Swapping side chains on a nanobody against a polyketide cyclase

The target is a polyketide cyclase from Actinomycetes, or possibly one domain of it, and the binder is a nanobody. Nothing here is measured: the structures are predictions, and each outcome comes from comparing computed interfaces.

Target sequence: MIEVQEHGELGAPAPRVWGLVADFGGFVEMLVASRNGEVTTHGSGVGMTRTVDVDGERLVERLDEVDEERWRTRYSMIVTGPLPIADYQATITLNPLRHDRCRLDWAGSFVPDGATEDDAAAAVRAVYVEGIALMRQRFGG

Starting nanobody: QVQLQESGGGLVQAGGSLRLSCAASGSSIAFAYLGWYRQAPGKQREFVAISKGDETEYAGSVKGRFTISRDNAKNTVYLQMNSLEPEDTAVYYCNVRGIFQEYWGQGTQVTVSA

Predicted complex (target, then binder):
């Protein structure tokens, strides 16, 4: 079981960032916008899924937990996309720093599938680094 | 942010070889789609080669002559160009497709003389 963590400081308060992070479809829709990615959702709240399609590469993720008090979500992949991994789970947590800033922590656990542990970890880390960079563009940092 | 820098272009006689490099910084290119495109003067940018994981694909005009490869430790993608022809003359661009964003290099000129 491999674990990867990344973080970034954002120039917006946690509740404002949470409005996007807790929007299970809208969060990823923002992240894939420049790739003309399509996101569809099924259901609402815990147990809902999002289907993400970028350039014909499709994945499906399920929302497993939402903690409004801690600003934390947990989700998992049901249909693995192009990454060389299996048994993927992830958590996004917002930690308030000041009334107008917060820290986003993105952590995942998985096993490699069709790659070495180092290559699988590097692939997932690249996704988190890229997503955090987009969040910093959206909210400042 | 990911930044890409191509190198290895130049002037070569027909039948010769060149190896292009594209060094990436700012993030790992492991399991990203890595590609090479080219643009001749007055023409549209066209696909040359793409690599994703173990899979590669080439434009028909370069298949068998060009080889895309990557070195994840050096965070670099390569294009080996053999049996070059004058119609291969173009600016060659490196392309990296991350999960959420797409990145392009500045390009490197390849000129093949008859």
């Amino acid at each position: 079981m491999i674990e990867v963590q990344e973080h970034g400081e954002l120039g917006a308060p946690a509740p404002r960032v949470w409005g996007l992070v807790a929007d299970f479809g809208g969060f990823v829709e923002m992240l894939v916008a420049s790739r003309n990615g399509e996101v569809t959702t099924h259901g609402s709240g815990v147990g809902m899924t999002r289907t993400v399609d970028v350039d014909g590469e499709r994945l499906v993720e399920r929302l497993d937990e939402v903690d409004e008090e801690r600003w934390r979500t947990r989700y998992s992949m049901i249909v693995t996309g192009p990454l060389p991994i299996a048994d993927y789970q992830a958590t996004i947590t917002l930690n308030p720093l000041r009334h107008d800033r917060c820290r986003l922590d993105w952590a995942g656990s998985f096993v490699p599938d069709g790659a070495t542990e180092d290559d699988a970890a590097a692939a997932v880390r690249a996704v988190y680094v890229e997503g955090i960079a987009l969040m910093r563009q959206r909210f400042g940092g | 942010q990911v930044q890409l820098q191509e190198s290895g272009g130049g002037l070569v006689q027909a039948g010769g070889s060149l190896r292009l490099s594209c060094a990436a910084s700012g993030s790992s290119i492991a399991f990203a789609y890595l590609g090479w495109y080219r643009q001749a003067p007055g023409k549209q940018r066209e696909f040359v080669a793409i690599s994703k994981g173990d899979e590669t694909e080439y434009a028909g005009s370069v298949k068998g002559r060009f080889t895309i490869s990557r070195d994840n430790a050096k965070n670099t993608v390569y294009l080996q160009m053999n049996s070059l022809e004058p119609e291969d003359t173009a600016v060659y661009y490196c392309n990296v497709r991350g999960i959420f964003q797409e990145y392009w290099g500045q390009g490197t000129q390849v000129t093949v003389s008859a």

Residues are numbered sequentially along each chain, without an antibody numbering scheme. The starting design meets the target with two loops, CDR1 and CDR3. In CDR1, S28 rests on target A122, F31 lies against target P84, A115, D119 and A123, and Y33 hydrogen-bonds to target E57.

In CDR3, R97 forms a salt bridge with target D55 while sitting near the positive target R35, with which G98 makes a backbone hydrogen bond. Binder I99 touches target V127, and F100 sits among the target's helical residues L31, V32, V127, E130, G131 and L134. Binder I99, F100, Q101 and Y103 all hydrogen-bond with target E130.

1. The first step is G98Q in CDR3, and the modelled interface improves. Glutamine keeps the backbone hydrogen bond with target R35 and adds a side chain that lies against target E130, plausibly covering surface that glycine leaves bare. Its neighbour I99 gives up target V127 and its bond to E130 in exchange for L83, while binder Q1 reaches target A133 and Y33 reaches target D55. This becomes the current lead.

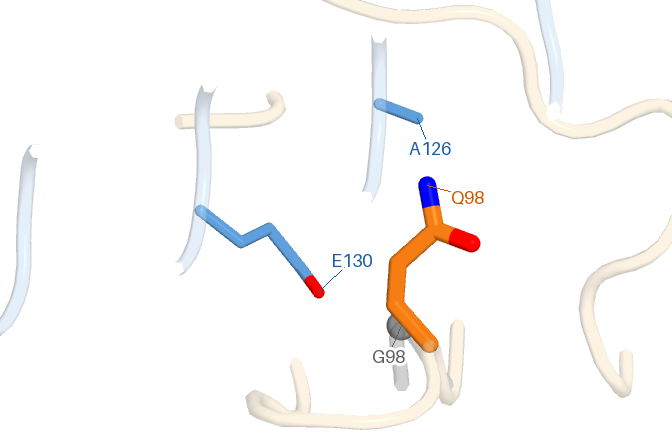
G98Q beside target A126 and E130, with the old side chain in gray, the new one in orange and target residues in blue. Here and below, any dashes link polar atoms that lie close in one sampled model; the description keeps to bonds found in a majority of the models.

2. F31D in CDR1 is paired with Y103F in CDR3, and the result is expected to be a far weaker binder. One swap replaces the ring lying on target P84, A115, D119 and A123 with a small acid. The other removes the hydroxyl from a tyrosine that hydrogen-bonds to target E130. The variant cannot be placed reliably, and this step alone cannot separate the two effects.

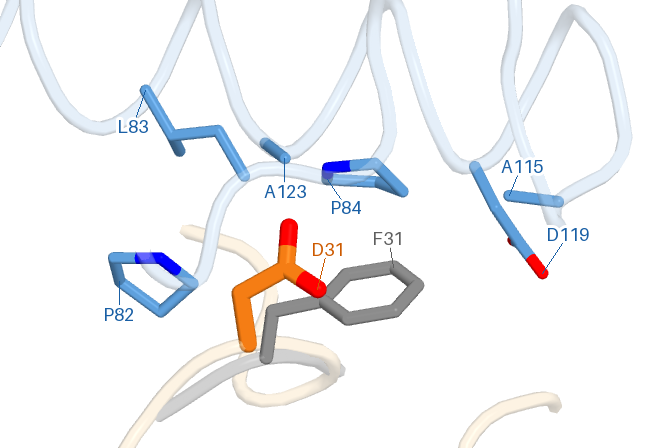
F31D laid onto the earlier pose, near target P84, A115, D119 and A123.

3. F31D now comes alone, and it too underperforms badly in silico. Again no dependable pose emerges, so this swap is enough for a large loss, and the effect of Y103F stays unknown. Aspartate probably suffers twice here, covering little of a mostly nonpolar patch and bringing a negative charge toward target D119.

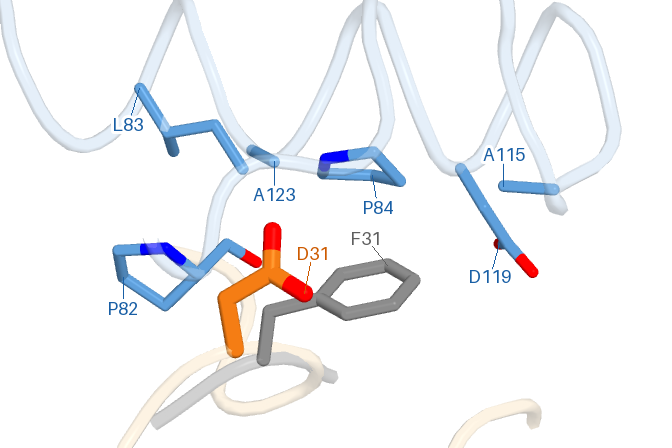
F31D alone, overlaid on the earlier pose with target P82, L83, P84, A115, D119 and A123.

4. With Y33L in CDR1, predicted binding is about unchanged. The tyrosine lies against target D55 and E57 and hydrogen-bonds to the latter, whereas leucine only grazes D55. Meanwhile binder K52, in CDR2, picks up a salt bridge with target E57, which may make up for the loss. The current lead keeps Y33.

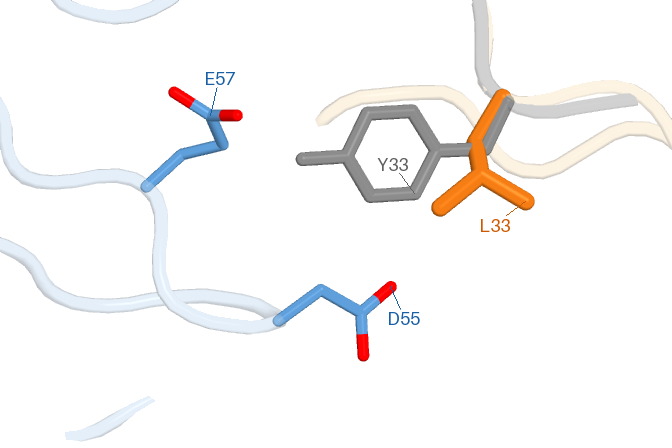
Y33L next to target D55 and E57.

5. Combining F31H with Y103G is predicted to impair binding severely. Histidine offers a smaller, more polar ring to the patch around target P84, and glycine removes the side chain that bonds to target E130. Either could matter, but there is no trustworthy pose from which to read new contacts.

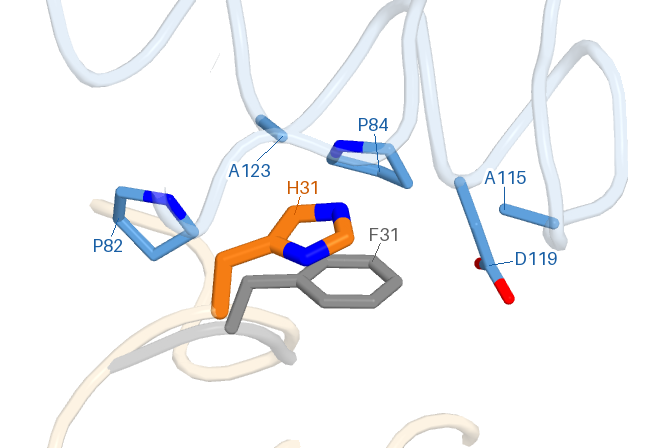
F31H superimposed on the earlier pose, among target P82, P84, A115, D119 and A123.

6. Next is R97Y, at the start of CDR3, and the modelled interface deteriorates sharply. The arginine lies against target R35, a like charge, so a neutral residue might seem a relief. But it also makes the salt bridge with target D55, which tyrosine cannot form. The variant finds no convincing placement, suggesting that the bridge is worth more than the repulsion costs.

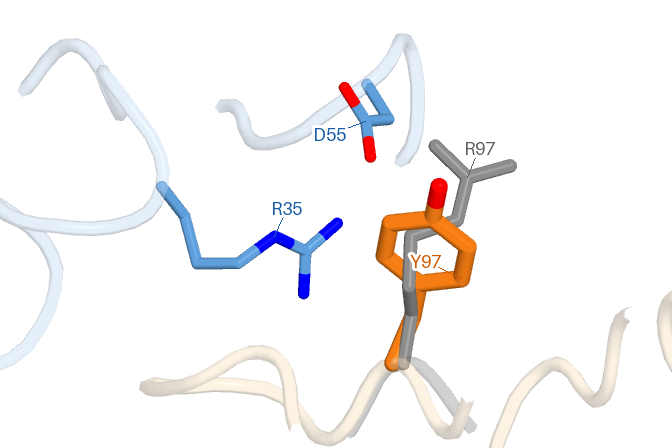
R97Y with target R35 and D55.

7. R97D and I99F, both in CDR3, are together expected to hurt a great deal. Aspartate could in principle pair with target R35, but it puts an acid where the partner of target D55 was. Phenylalanine adds bulk where isoleucine touches target L83. The pose is too uncertain to show either effect, though the loss fits a need for R97.

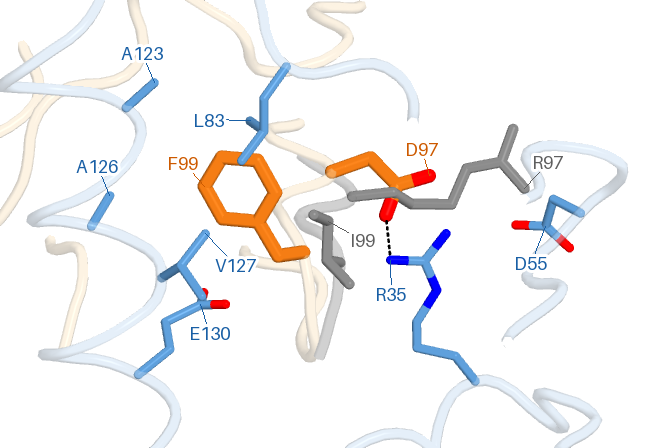
R97D and I99F with target R35, D55, L83, V127 and E130.

8. The CDR3 swap F100R gives what is expected to be a much weaker binder. Phenylalanine fills a largely hydrophobic pocket lined by target L31, V32, V127 and L134, with backbone hydrogen bonds to target S34 and E130. With arginine, the prediction does not settle on a binding mode. The likely reason is the cost of burying a charge among nonpolar side chains.

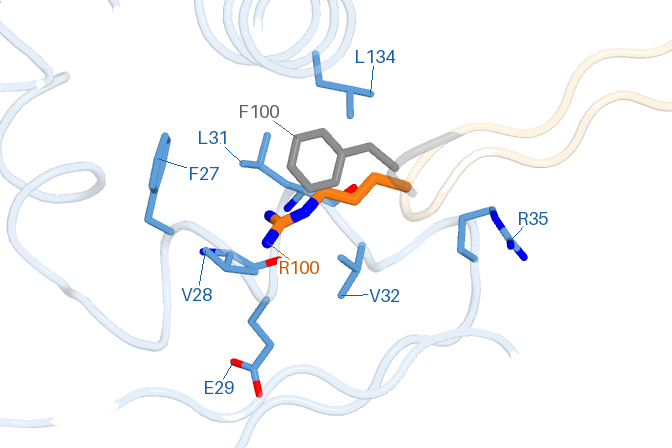
F100R laid onto the earlier pose, near target L31, V32, R35 and L134.

9. Back in CDR1, F31Q underperforms by a wide margin in silico. Glutamine leaves target P84, A115 and D119 and lies along the target helix at A122, A123 and A126. Binder I99 gains contacts with target R35, A126 and V127, but binder Q1, S28 and Y33 lose their packing on target A133, A122 and D55, respectively. Since glutamine is neutral, the trouble at position 31 seems to go beyond charge to the loss of the nonpolar ring.

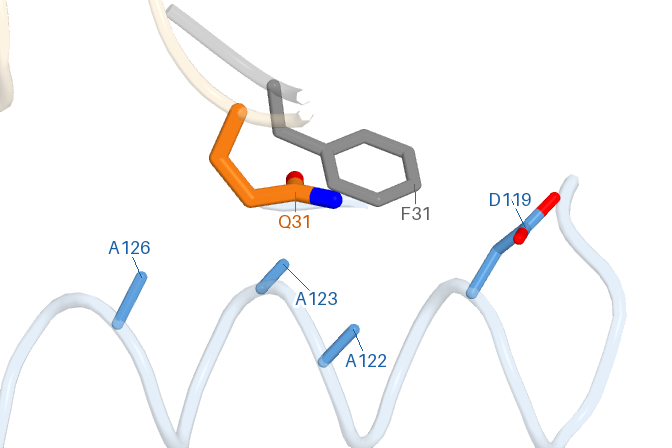
F31Q with target D119, A122, A123 and A126, the old binder laid onto the new pose.

10. R97Y returns alongside Y103Q, and the pair is predicted to impair binding greatly. The swaps replace the binder's salt-bridge partner for target D55 and one of its hydrogen-bond partners for target E130, and no reliable pose results. R97Y does similar damage alone, so this says little about Y103Q.

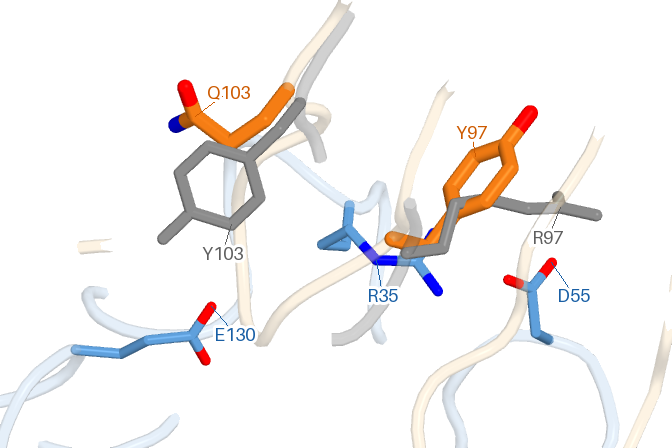
R97Y and Y103Q overlaid on the earlier pose, with target R35, D55 and E130.

11. Q101M in CDR3 outperforms the current lead in silico. Like glutamine, methionine lies against target E130 and L134, and it restores a backbone hydrogen bond to E130 seen in the starting design. Binder Y103 now also packs against that glutamate. A flexible, nonpolar side chain is probably a better neighbour for L134 than an amide is. The current lead now carries G98Q and Q101M.

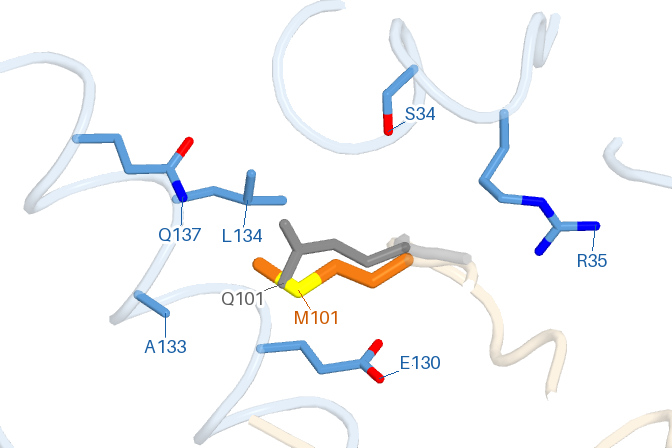
Q101M beside target E130, A133, L134 and Q137.

12. Two aromatic swaps, F31W and F100Y, are together expected to hurt, though less than the earlier changes at these positions. Tryptophan touches target A123 in place of P84, A115 and D119, and binder S28 comes off target A122. Tyrosine keeps the pocket contacts but loses the backbone hydrogen bond to target S34. Aromatic character alone seems insufficient in at least one of these sites, but the step cannot tell us which.

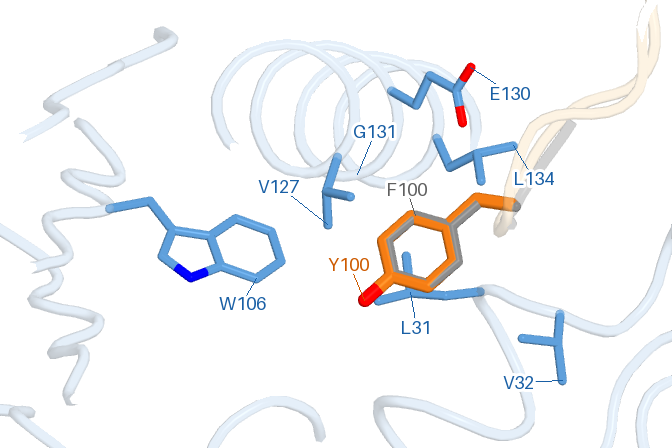
F100Y among target L31, V32, W106, V127, E130, G131 and L134.

13. Under M101D, the modelled interface deteriorates steeply. Aspartate keeps the backbone bond to target E130 and even adds a hydrogen bond to target S34. However, it loses target L134 and puts a negative charge beside E130, while binder Y33 slips off target D55. The extra bond apparently cannot pay for the repulsion and the lost packing.

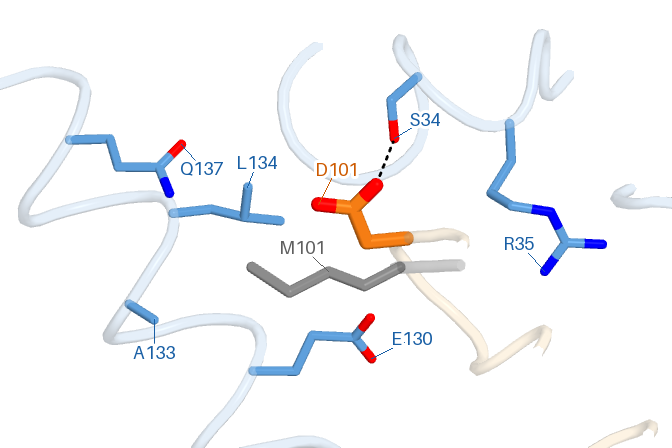
M101D with target S34, R35, E130 and L134.

14. A30R in CDR1 makes no clear difference to predicted binding. Alanine has no consistent contact with the target, and arginine forms a salt bridge with target D119, while binder S28 loses target A122. The two changes may cancel, or the bridge may add little because water competes for both charges. The swap is not carried forward.

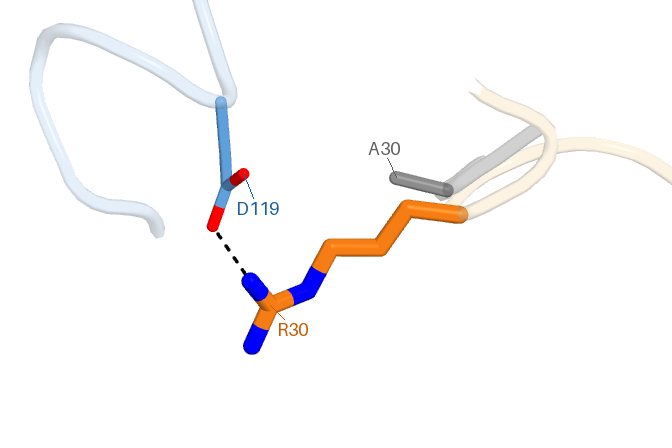
A30R and target D119.

15. R97P with F100N is expected to make a far weaker binder. Proline cannot bridge to target D55 and restricts the backbone, while asparagine is small and polar for the pocket around target L31 and V32. The variant has no credible pose, and both swaps may contribute, since each position has already proved sensitive alone.

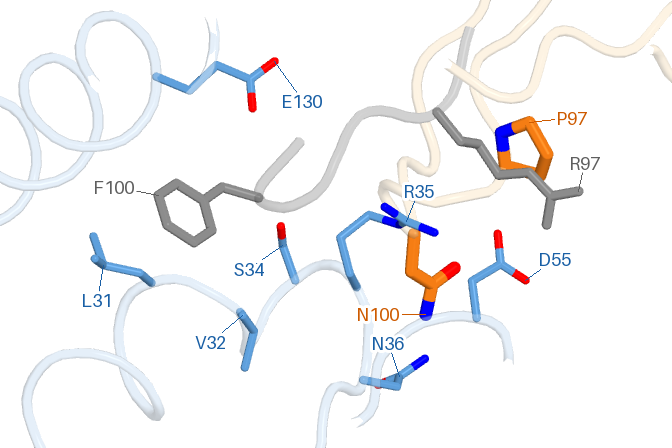
R97P and F100N laid onto the earlier pose, with target L31, V32, S34, R35, D55 and E130.

16. The pair R97H and M101R underperforms heavily in silico. Histidine is shorter than arginine and mostly uncharged, so it is probably a poor partner for target D55. Arginine at 101 might pair with target E130, but it replaces a nonpolar neighbour of target L134. The placement is too doubtful to check either idea.

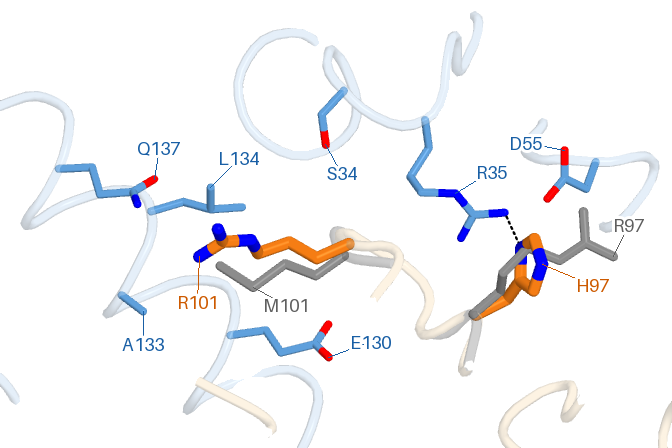
R97H and M101R near target R35, D55, E130 and L134.

17. Y33T and L34V, neighbours in CDR1, are together predicted to improve binding. Threonine only brushes target D55 and gives up the tyrosine's hydrogen bond to target E57. Binder K52 now lies against E57 and hydrogen-bonds to the backbone of D55. Binder position 34 has no steady target contact before or after, so any effect there is presumably indirect. A smaller residue at 33 may make room for K52, but Y33L also brings K52 in without a net gain, so neither swap can take the credit alone. Both join the current lead.

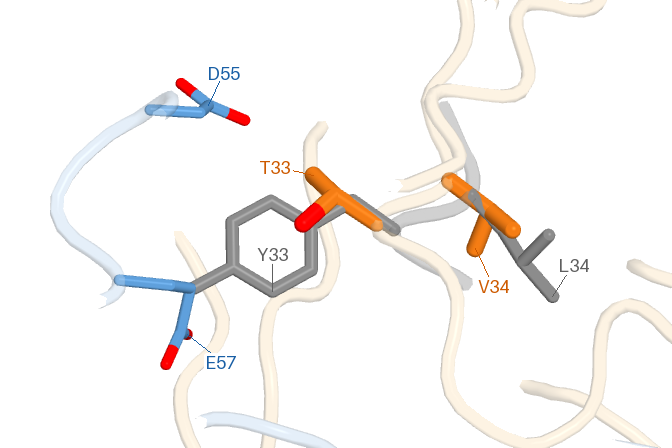
Y33T and L34V with target D55 and E57.

The best design overall carries Y33T, L34V, G98Q and Q101M. Its interface is predicted with confidence, and it is expected to be a far stronger binder than the starting nanobody.

Final nanobody: QVQLQESGGGLVQAGGSLRLSCAASGSSIAFATVGWYRQAPGKQREFVAISKGDETEYAGSVKGRFTISRDNAKNTVYLQMNSLEPEDTAVYYCNVRQIFMEYWGQGTQVTVSA

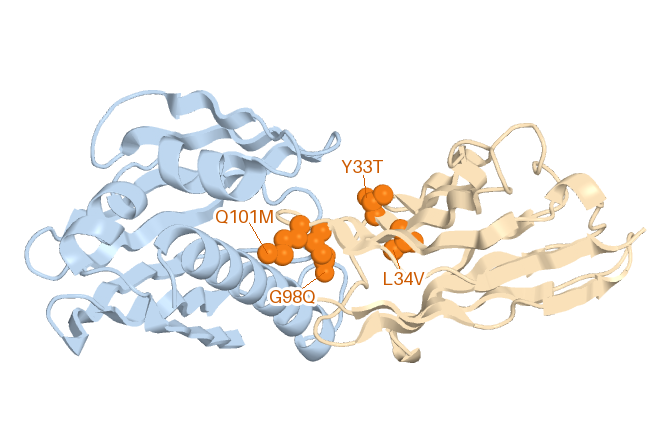
The whole final complex, with the target in pale blue, the binder in pale orange and the side chains that differ from the start as orange spheres.

Against this target, the predictions favor three anchors on the binder: phenylalanine at 100 in the hydrophobic pocket between the target's helices, phenylalanine at 31 on the patch around target P84 and A115, and arginine at 97 bridging to target D55. Every variant that alters one of them fares worse, even the one that swaps both phenylalanines for other aromatics.

Around these anchors, the predictions favor glutamine over glycine at 98, against target E130, and nonpolar methionine at 101, against target L134. They also favor threonine at 33 together with valine at 34, with binder K52 meeting target D55 and E57. Binder Y103 keeps its bond to target E130, but its importance is never tested alone.

The swaps to avoid, by these predictions, are polar or charged replacements for either phenylalanine, any that lose R97, and an acid at 101 beside target E130. A new salt bridge or hydrogen bond, as at binder positions 30 and 101, does not by itself make a better modelled interface.